The nanobody covered a patch of β-strands and neighbouring loops on a cysteine dioxygenase from Betaproteobacteria. The strands presented a mix of aromatic, polar and charged side chains, while the loops offered small residues, accessible backbone and a phenylalanine. All structures and binding effects described here were computed, and only experiments could confirm them.

Target sequence: MCLALETNNLTALTRAIDAAMALPPDRLPGAVQHALQASFADGNWLTPAQRQPDPQRYARHVLQADAQGRYTVVALVWQAGQFSPVHSHHTWCALTVVQGELQEHYYACDRQSLRATPLHWQPRAVGAGSSGTDGLDQVHRLGNAGAEMAISVHVYGVEAARVATGVNRVLALAS

Starting nanobody: QVQLQESGGGLVQPGGSLRLSCAASGTFFEFSILGWYRQAPGKERELVASIYSDGRTAYAESVEGRFTISRDNVKNTLYLQMNSLKPEDTAMYYCRDFTADSWGQGTQVTVSS

In silico complex, binder last:
């Protein structure tokens, strides 16, 4: 049986993520980030369907849901001018940029008011990655202020049914 | 909270020019990424131009070469110089502070023969 010799990119990526799941929790997000970066190092292997934008908001395309519900791999497609809310995560996460450029903004959260204050932003070009754990120490906003469509691939530490509602904790900005 | 107020819209003939201004109040202007959007009747709001805090700019293909975005961090004002205007540029124009996630109320630009 030669089916096990296939070089399917998604299968190779999920095997790397599965291996990373054995790491301690504080090392897991970074290892997944590196697996994402390695998987796309030679180019963007997403299918045309997985690159389809949504004119109303950034698009989500689930690439793979872990059979045990431990993580979900998602492509996010960002047309010009599309941004996430300012948010933190209820779970660990990792990402890499596979097309275009995104801007990642970081915020401090005042734990008494639960309001966010801008700190800085940085560009995330193709091959750049980011990762983080749950909690209020990692508040950010990701998006595309550029003219060309951008795509990032994310892994969230939740089952697929919770990707839309169980990951982001939206925060208000301080006045 | 950042508050944004556009001005400078109006009626102009094809081939004409207008300069839009967006006055910002509040903090973080000089550190923000800023942009102009437009929305024509029955159409989606679209990004027209953006300017980064480091001075880099980006333009939608439909306006590149005709529109120029700029910022004045002393006056906390964002500008859009619109040259060679066409009927398809007719829209409500909005400024946005991407970092503060705030929008202006809009200013109407109408290009008609």
């Amino acid at each position: 049986m030669c089916l096990a010799l296939e070089t399917n990119n998604l299968t190779a990526l999920t095997r790397a993520i599965d291996a990373a799941m054995a790491l301690p929790p504080d090392r897991l997000p970074g290892a997944v980030q590196h697996a994402l970066q390695a998987s796309f190092a030679d180019g963007n292997w997403l299918t045309p369907a997985q690159r389809q934008p949504d004119p109303q908001r950034y698009a989500r395309h689930v690439l793979q849901a872990d059979a045990q519900g431990r993580y979900t791999v998602v492509a996010l497609v960002w047309q010009a001018g599309q941004f996430s809310p300012v948010h933190s995560h209820h779970t660990w996460c990792a990402l890499t940029v596979v097309q275009g450029e995104l801007q990642e903004h970081y915020y401090a959260c005042d734990r008494q008011s639960l309001r966010a204050t801008p700190l800085h932003w940085q560009p995330r070009a193709v091959g750049a990655g980011s990762s983080g754990t749950d909690g209020l120490d990692q508040v950010h906003r990701l998006g595309n202020a550029g003219a060309e469509m951008a795509i990032s691939v994310h892994v969230y530490g939740v089952e697929a049914a919770r990707v839309a509602t169980g990951v982001n904790r939206v925060l208000a900005l301080a006045s | 909270q950042v508050q944004l107020q556009e001005s400078g819209g109006g009626l102009v003939q094809p081939g004409g020019s207008l300069r839009l201004s967006c006055a910002a109040s509040g903090t973080f202007f000089e550190f923000s990424i800023l942009g102009w959007y437009r929305q024509a009747p029955g159409k989606e709001r679209e990004l027209v131009a953006s300017i980064y805090s480091d001075g880099r700019t980006a333009y939608a293909e439909s306006v590149e070469g005709r529109f120029t975005i700029s910022r004045d961090n002393v006056k906390n004002t964002l500008y859009l110089q619109m040259n060679s205007l066409k009927p398809e540029d007719t829209a409500m124009y909005y400024c946005r502070d991407f970092t503060a996630d705030s929008w202006g109320q809009g200013t109407q630009v109408t290009v008609s023969s």

Residues are numbered sequentially along each chain, not by an antibody scheme; CDR1 to CDR3 are the nanobody's variable loops. Each round made substitutions in the template, the best design up to that point, and was judged against it.

## Round 1: Asp101Ser

The binder carrying Asp101Ser was predicted to outperform the starting design. In CDR3, Asp101 had formed a salt bridge with target Arg141, whereas serine only grazed Arg141 and Leu173. Elsewhere, binder Phe28 gained contact with target Leu119. A salt bridge does not always repay the cost of stripping water from its charges, which may explain why this one was dispensable. The variant became the template.

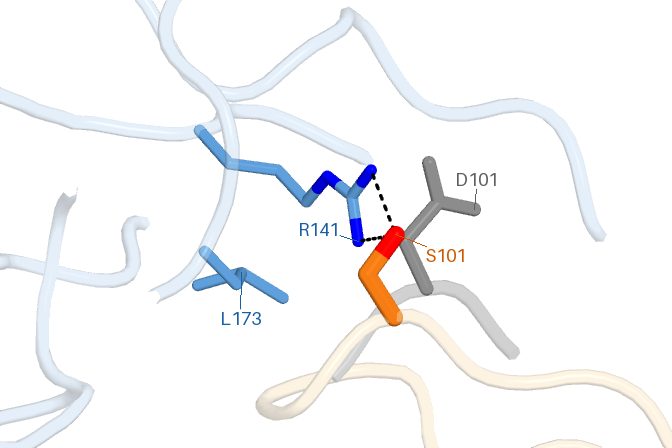
Asp101Ser, with the old side chain in gray, the new one in orange, and target Arg141 and Leu173 in blue. Only one of the repeated predictions is pictured each time, with dashes for its possible hydrogen bonds; the description keeps to bonds found in a majority of the models.

## Round 2: Phe31Tyr and Ile33Leu

Predicted affinity following Phe31Tyr and Ile33Leu, both in CDR1, turned out far lower. Phe31 had only brushed target Trp121, but Ile33 had nestled against Gln103, His105 and Trp121. The variant could not be placed reliably on the target. Leucine's different branching may have spoiled that fit, although neither substitution was tested alone.

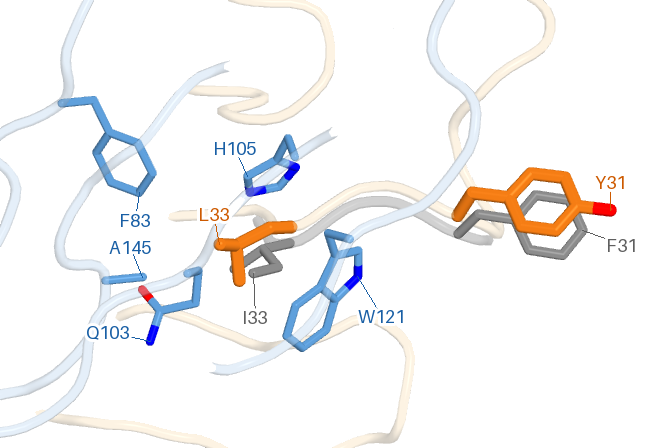
Phe31Tyr and Ile33Leu near target Gln103, His105 and Trp121.

## Round 3: Tyr52Ser

Tyr52Ser marked a large regression from the template in modelled binding. This CDR2 tyrosine had lain against target Gln103, Trp121 and Ala145, hydrogen bonding to Gln103 and the Gly146 backbone. With serine, no dependable complex emerged. It kept a hydroxyl but was probably too small to replace the ring.

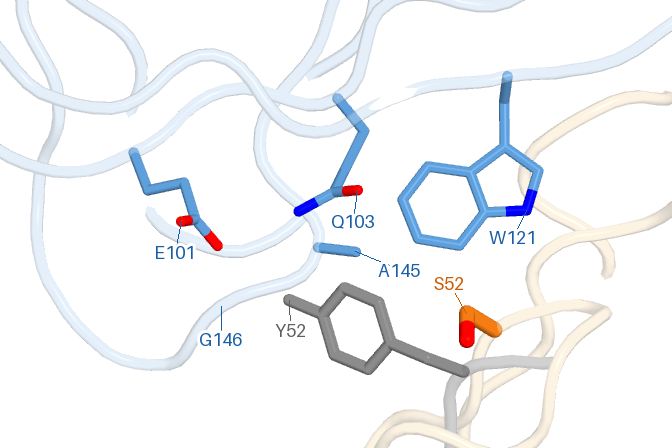
Tyr52Ser among target Gln103, Trp121, Ala145 and Gly146.

## Round 4: Arg96Lys and Ser101Val

Given Arg96Lys and Ser101Val in CDR3, binding was expected to diminish. Lysine, like the arginine before it, held a positive charge near target Arg141, so any repulsion presumably remained. Valine made fuller contact than serine with target Arg141 and Leu173, but the pair brought no net benefit.

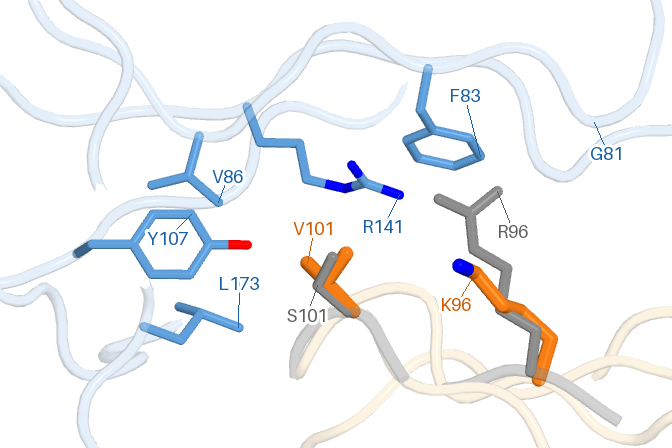
Arg96Lys and Ser101Val with target Phe83, Arg141 and Leu173.

## Round 5: Ser101Thr

The Ser101Thr variant showed much poorer predicted binding. Threonine skimmed target Arg141 and Leu173, as serine had, and also Val86. Binder Thr99 lost its hydrogen bond to target His105 while settling against Tyr107, binder Ala100 gained a backbone hydrogen bond to Arg141, and binder Phe28 left target Leu119. The extra methyl may have shifted CDR3, but these mixed changes hardly explained so large a drop.

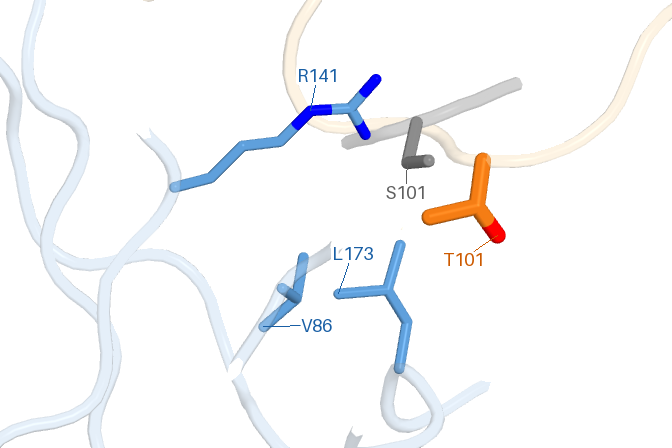
Ser101Thr beside target Val86, Arg141 and Leu173.

## Round 6: Ala100Phe

The binder carrying Ala100Phe underperformed the template in computed binding. The new CDR3 ring rested on target Pro118 and Leu173, which alanine had scarcely reached. However, binder Phe28 lost its packing with target Leu119, as did binder Thr99 with target His105. The bulkier residue seemed to win contacts at its neighbours' expense.

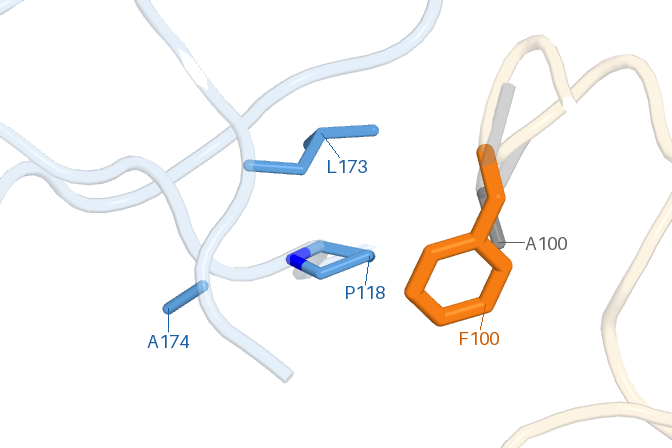
Ala100Phe near target Pro118, Leu173 and Ala174.

## Round 7: Ile33Gln

Modelled affinity after Ile33Gln came out far lower. Isoleucine had supplied a compact hydrophobic surface to target Gln103, His105 and Trp121, and with glutamine no credible binding arrangement was found. A flexible, polar amide was probably a poor partner for the rings in this patch.

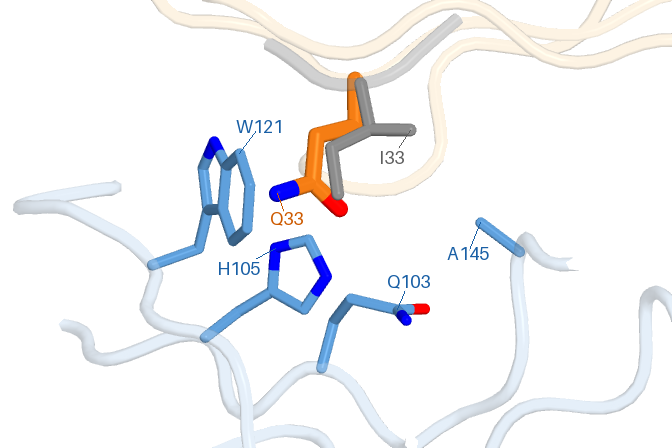
Ile33Gln, overlaid on the template's pose, with target Gln103, His105 and Trp121.

## Round 8: Phe31Leu and Ser101Asp

Phe31Leu with Ser101Asp was a step back in predicted binding. Leu31 leaned on target Pro118, where phenylalanine had grazed Trp121. Aspartate restored the salt bridge to target Arg141, and binder Arg96 hydrogen bonded to the target's Gly81 backbone, but binder Phe28 again lost Leu119. This agreed with the first round's preference for serine, although Leu31 may have contributed.

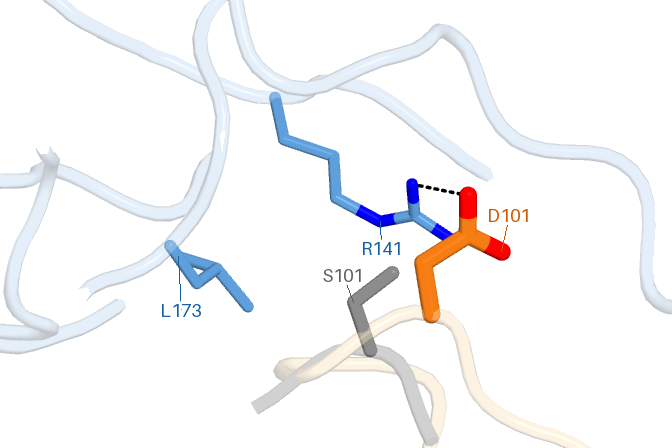
Ser101Asp beside target Arg141 and Leu173.

## Round 9: Tyr52Leu

With Tyr52Leu, binding was expected to weaken sharply. Leucine still met target Gln103 and Trp121, but lost Ala145 and the tyrosine's hydrogen bonds. Binder Ile33 also parted from Trp121, and framework Tyr37 lost its packing with target Gly81. New contacts, including binder Asp54 against Trp121, did not compensate. Hydrophobicity alone appeared insufficient at position 52.

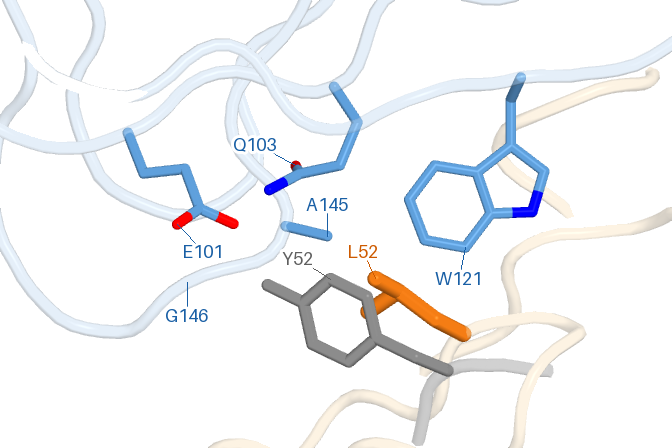
Tyr52Leu among target Gln103, Trp121, Ala145 and Gly146.

## Round 10: Phe98Ile

The Phe98Ile variant showed far poorer computed binding. In CDR3, Phe98 had pressed against target Phe83 and Ala145 while its backbone hydrogen bonded to Arg141. The variant's position on the target was uncertain. A smaller, β-branched side chain may have both sacrificed the aromatic contact and disturbed the loop backbone.

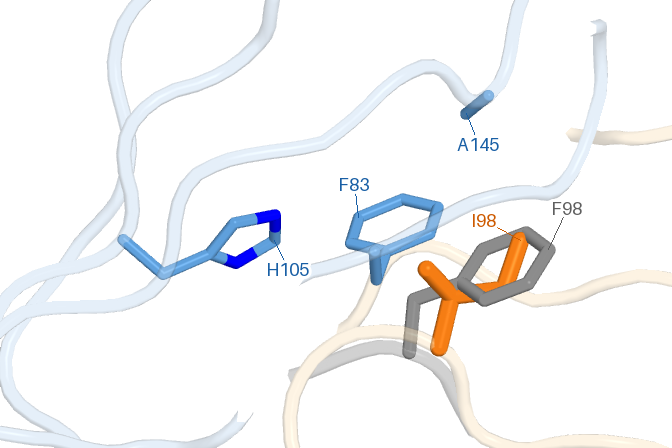
Phe98Ile, overlaid on the template's pose, with target Phe83, His105 and Ala145.

## Round 11: Ser53Val

The binder carrying Ser53Val fell far short of the template in predicted binding. Ser53, in CDR2, had hydrogen bonded to target Trp121, and the variant yielded no trustworthy complex. Valine has no hydroxyl and takes more room, and either difference could have been responsible.

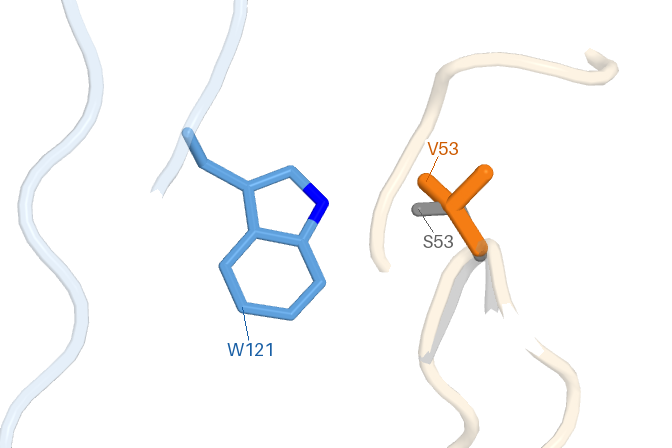
Ser53Val, overlaid on the template's pose, beside target Trp121.

## Round 12: Tyr52His

Computed affinity following Tyr52His proved much lower. Like leucine, histidine stayed against target Gln103 and Trp121 but gave up Ala145 and the hydrogen bonds. The binder's framework Leu47 also lost contact with target Gly81 and Ala145. A smaller, more polar ring apparently could not span this site.

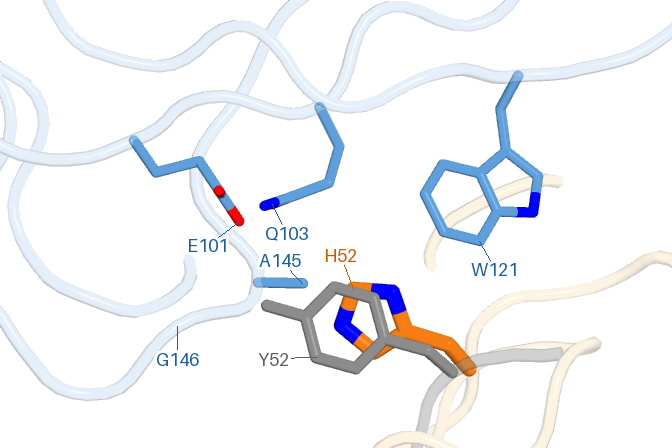
Tyr52His among target Gln103, Trp121, Ala145 and Gly146.

## Round 13: Ile33Tyr and Ser50Arg

Ile33Tyr with Ser50Arg was a severe regression in modelled binding. Ser50, in CDR2, had sat against target Ala145 and hydrogen bonded to its backbone, while Ile33 had covered the nearby strands. The variant found no convincing placement. Both replacements were larger, so crowding was plausible, but their effects could not be separated.

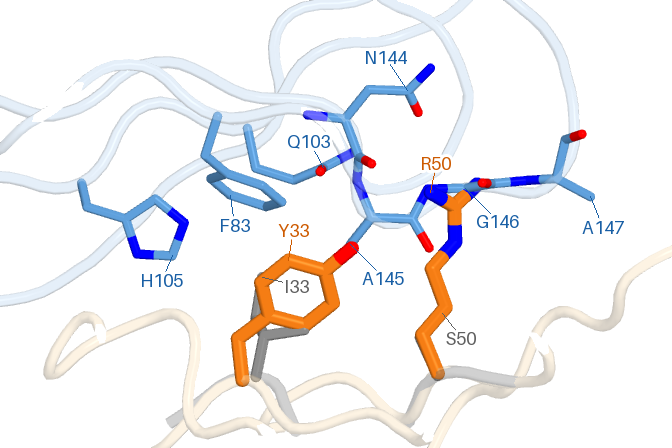
Ile33Tyr and Ser50Arg, overlaid on the template's pose, with target Gln103, His105, Asn144 and Ala145.

## Round 14: Tyr52Phe and Arg96Leu

Given Tyr52Phe and Arg96Leu, binding was expected to improve. Phenylalanine lost the tyrosine's hydrogen bonds but, unlike leucine or histidine, reached target Ala145 as well as Gln103 and Trp121. This suggested that the six-membered ring mattered more than the hydroxyl.

Leu96 removed the positive charge near target Arg141 and lay against target Phe83, which the binder's framework Trp103 now also met. Exchanging likely repulsion for hydrophobic contact offered a plausible explanation, though neither substitution could be credited alone. Both joined Ser101 in the new template.

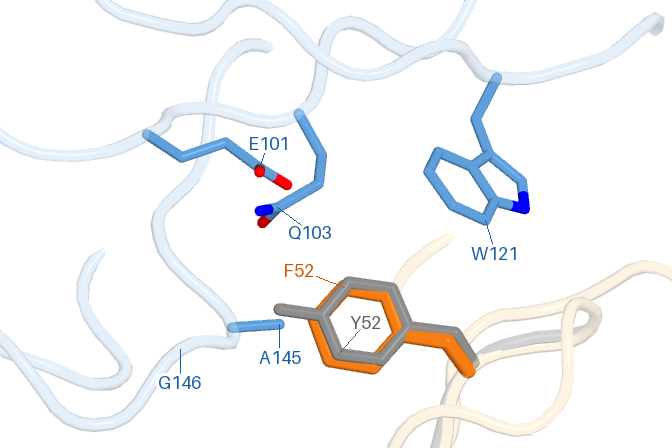
Tyr52Phe among target Gln103, Trp121, Ala145 and Gly146.

## Round 15: Leu96Ile

The Leu96Ile variant showed poorer predicted binding than the new template. Isoleucine kept no consistent contact with the target, and binder Trp103 also lost Phe83. Framework contacts from Gln1 to target Ala174 and from Glu44 to target Gln56 disappeared, although binder Ser101 gained a hydrogen bond to Arg141. Since both isomers are uncharged and hydrophobic, shape probably made the difference.

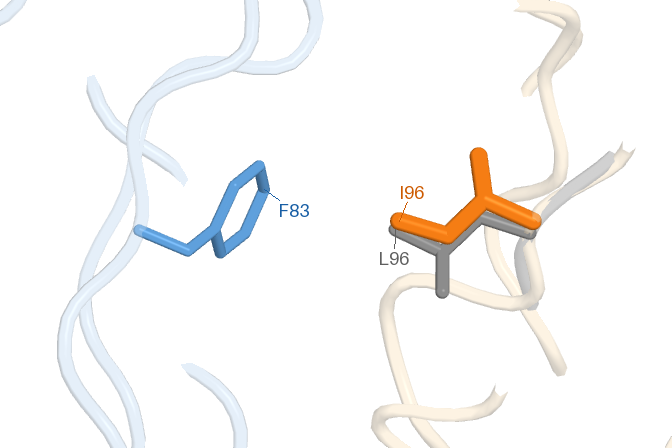
Leu96Ile beside target Phe83.

## Round 16: Phe28Met and Thr99Asn

The binder carrying Phe28Met and Thr99Asn was predicted to underperform the template by a wide margin. Phe28, in CDR1, had covered target Pro118 and Leu119. Thr99 had touched target His105 and Pro118, hydrogen bonding to His105 and, through its backbone, to Tyr107. No reliable complex emerged, perhaps because both substitutions disturbed the fit around Pro118, though either might have sufficed.

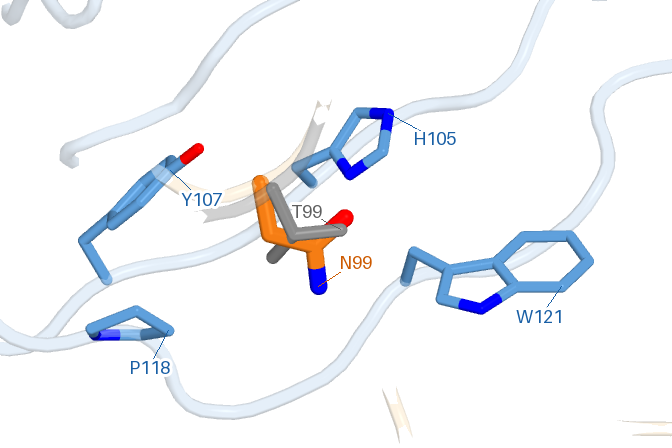
Thr99Asn, overlaid on the template's pose, with target His105, Tyr107, Pro118 and Trp121.

## The resulting design

The best design came from round 14. It carried Tyr52Phe, Arg96Leu and Asp101Ser, and was predicted to bind far better than the starting nanobody.

Final sequence: QVQLQESGGGLVQPGGSLRLSCAASGTFFEFSILGWYRQAPGKERELVASIFSDGRTAYAESVEGRFTISRDNVKNTLYLQMNSLKPEDTAMYYCLDFTASSWGQGTQVTVSS

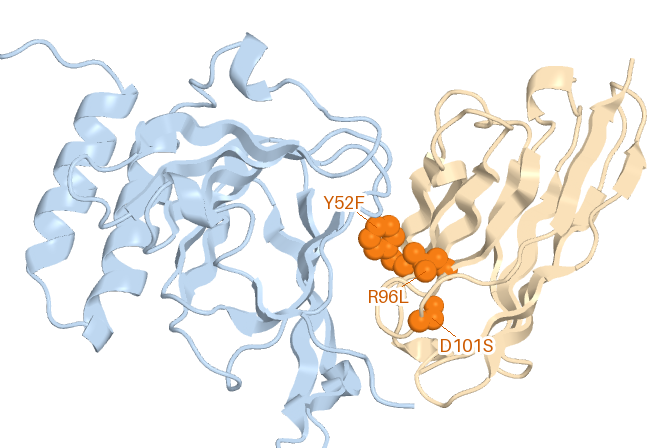
The final complex, with the target in pale blue, the binder in pale orange and the side chains that differ from the start as orange spheres.

## What the predictions favored

Against the target's Gln103, His105 and Trp121 patch, the predictions favored isoleucine at binder position 33, a six-membered aromatic ring at 52 and a small hydrogen-bonding serine at 53. Around target Phe83, they favored a hydrophobic group of binder Leu96, Phe98 and Trp103, with no positive charge at 96 facing target Arg141. Serine fared best of the residues tried at 101, and alanine beat phenylalanine at 100. Binder Phe28, Ser50 and Thr99 supplied further packing or hydrogen bonds and seemed worth keeping, although each was changed only as part of a pair.

The changes to avoid were shrinking the rings at 52 and 98, putting a polar amide at 33, adding bulk at 53, 100 or 101, and introducing β-branching at 96. On this surface, the predictions appeared to reward closely matched shape more than an added salt bridge or hydrogen bond.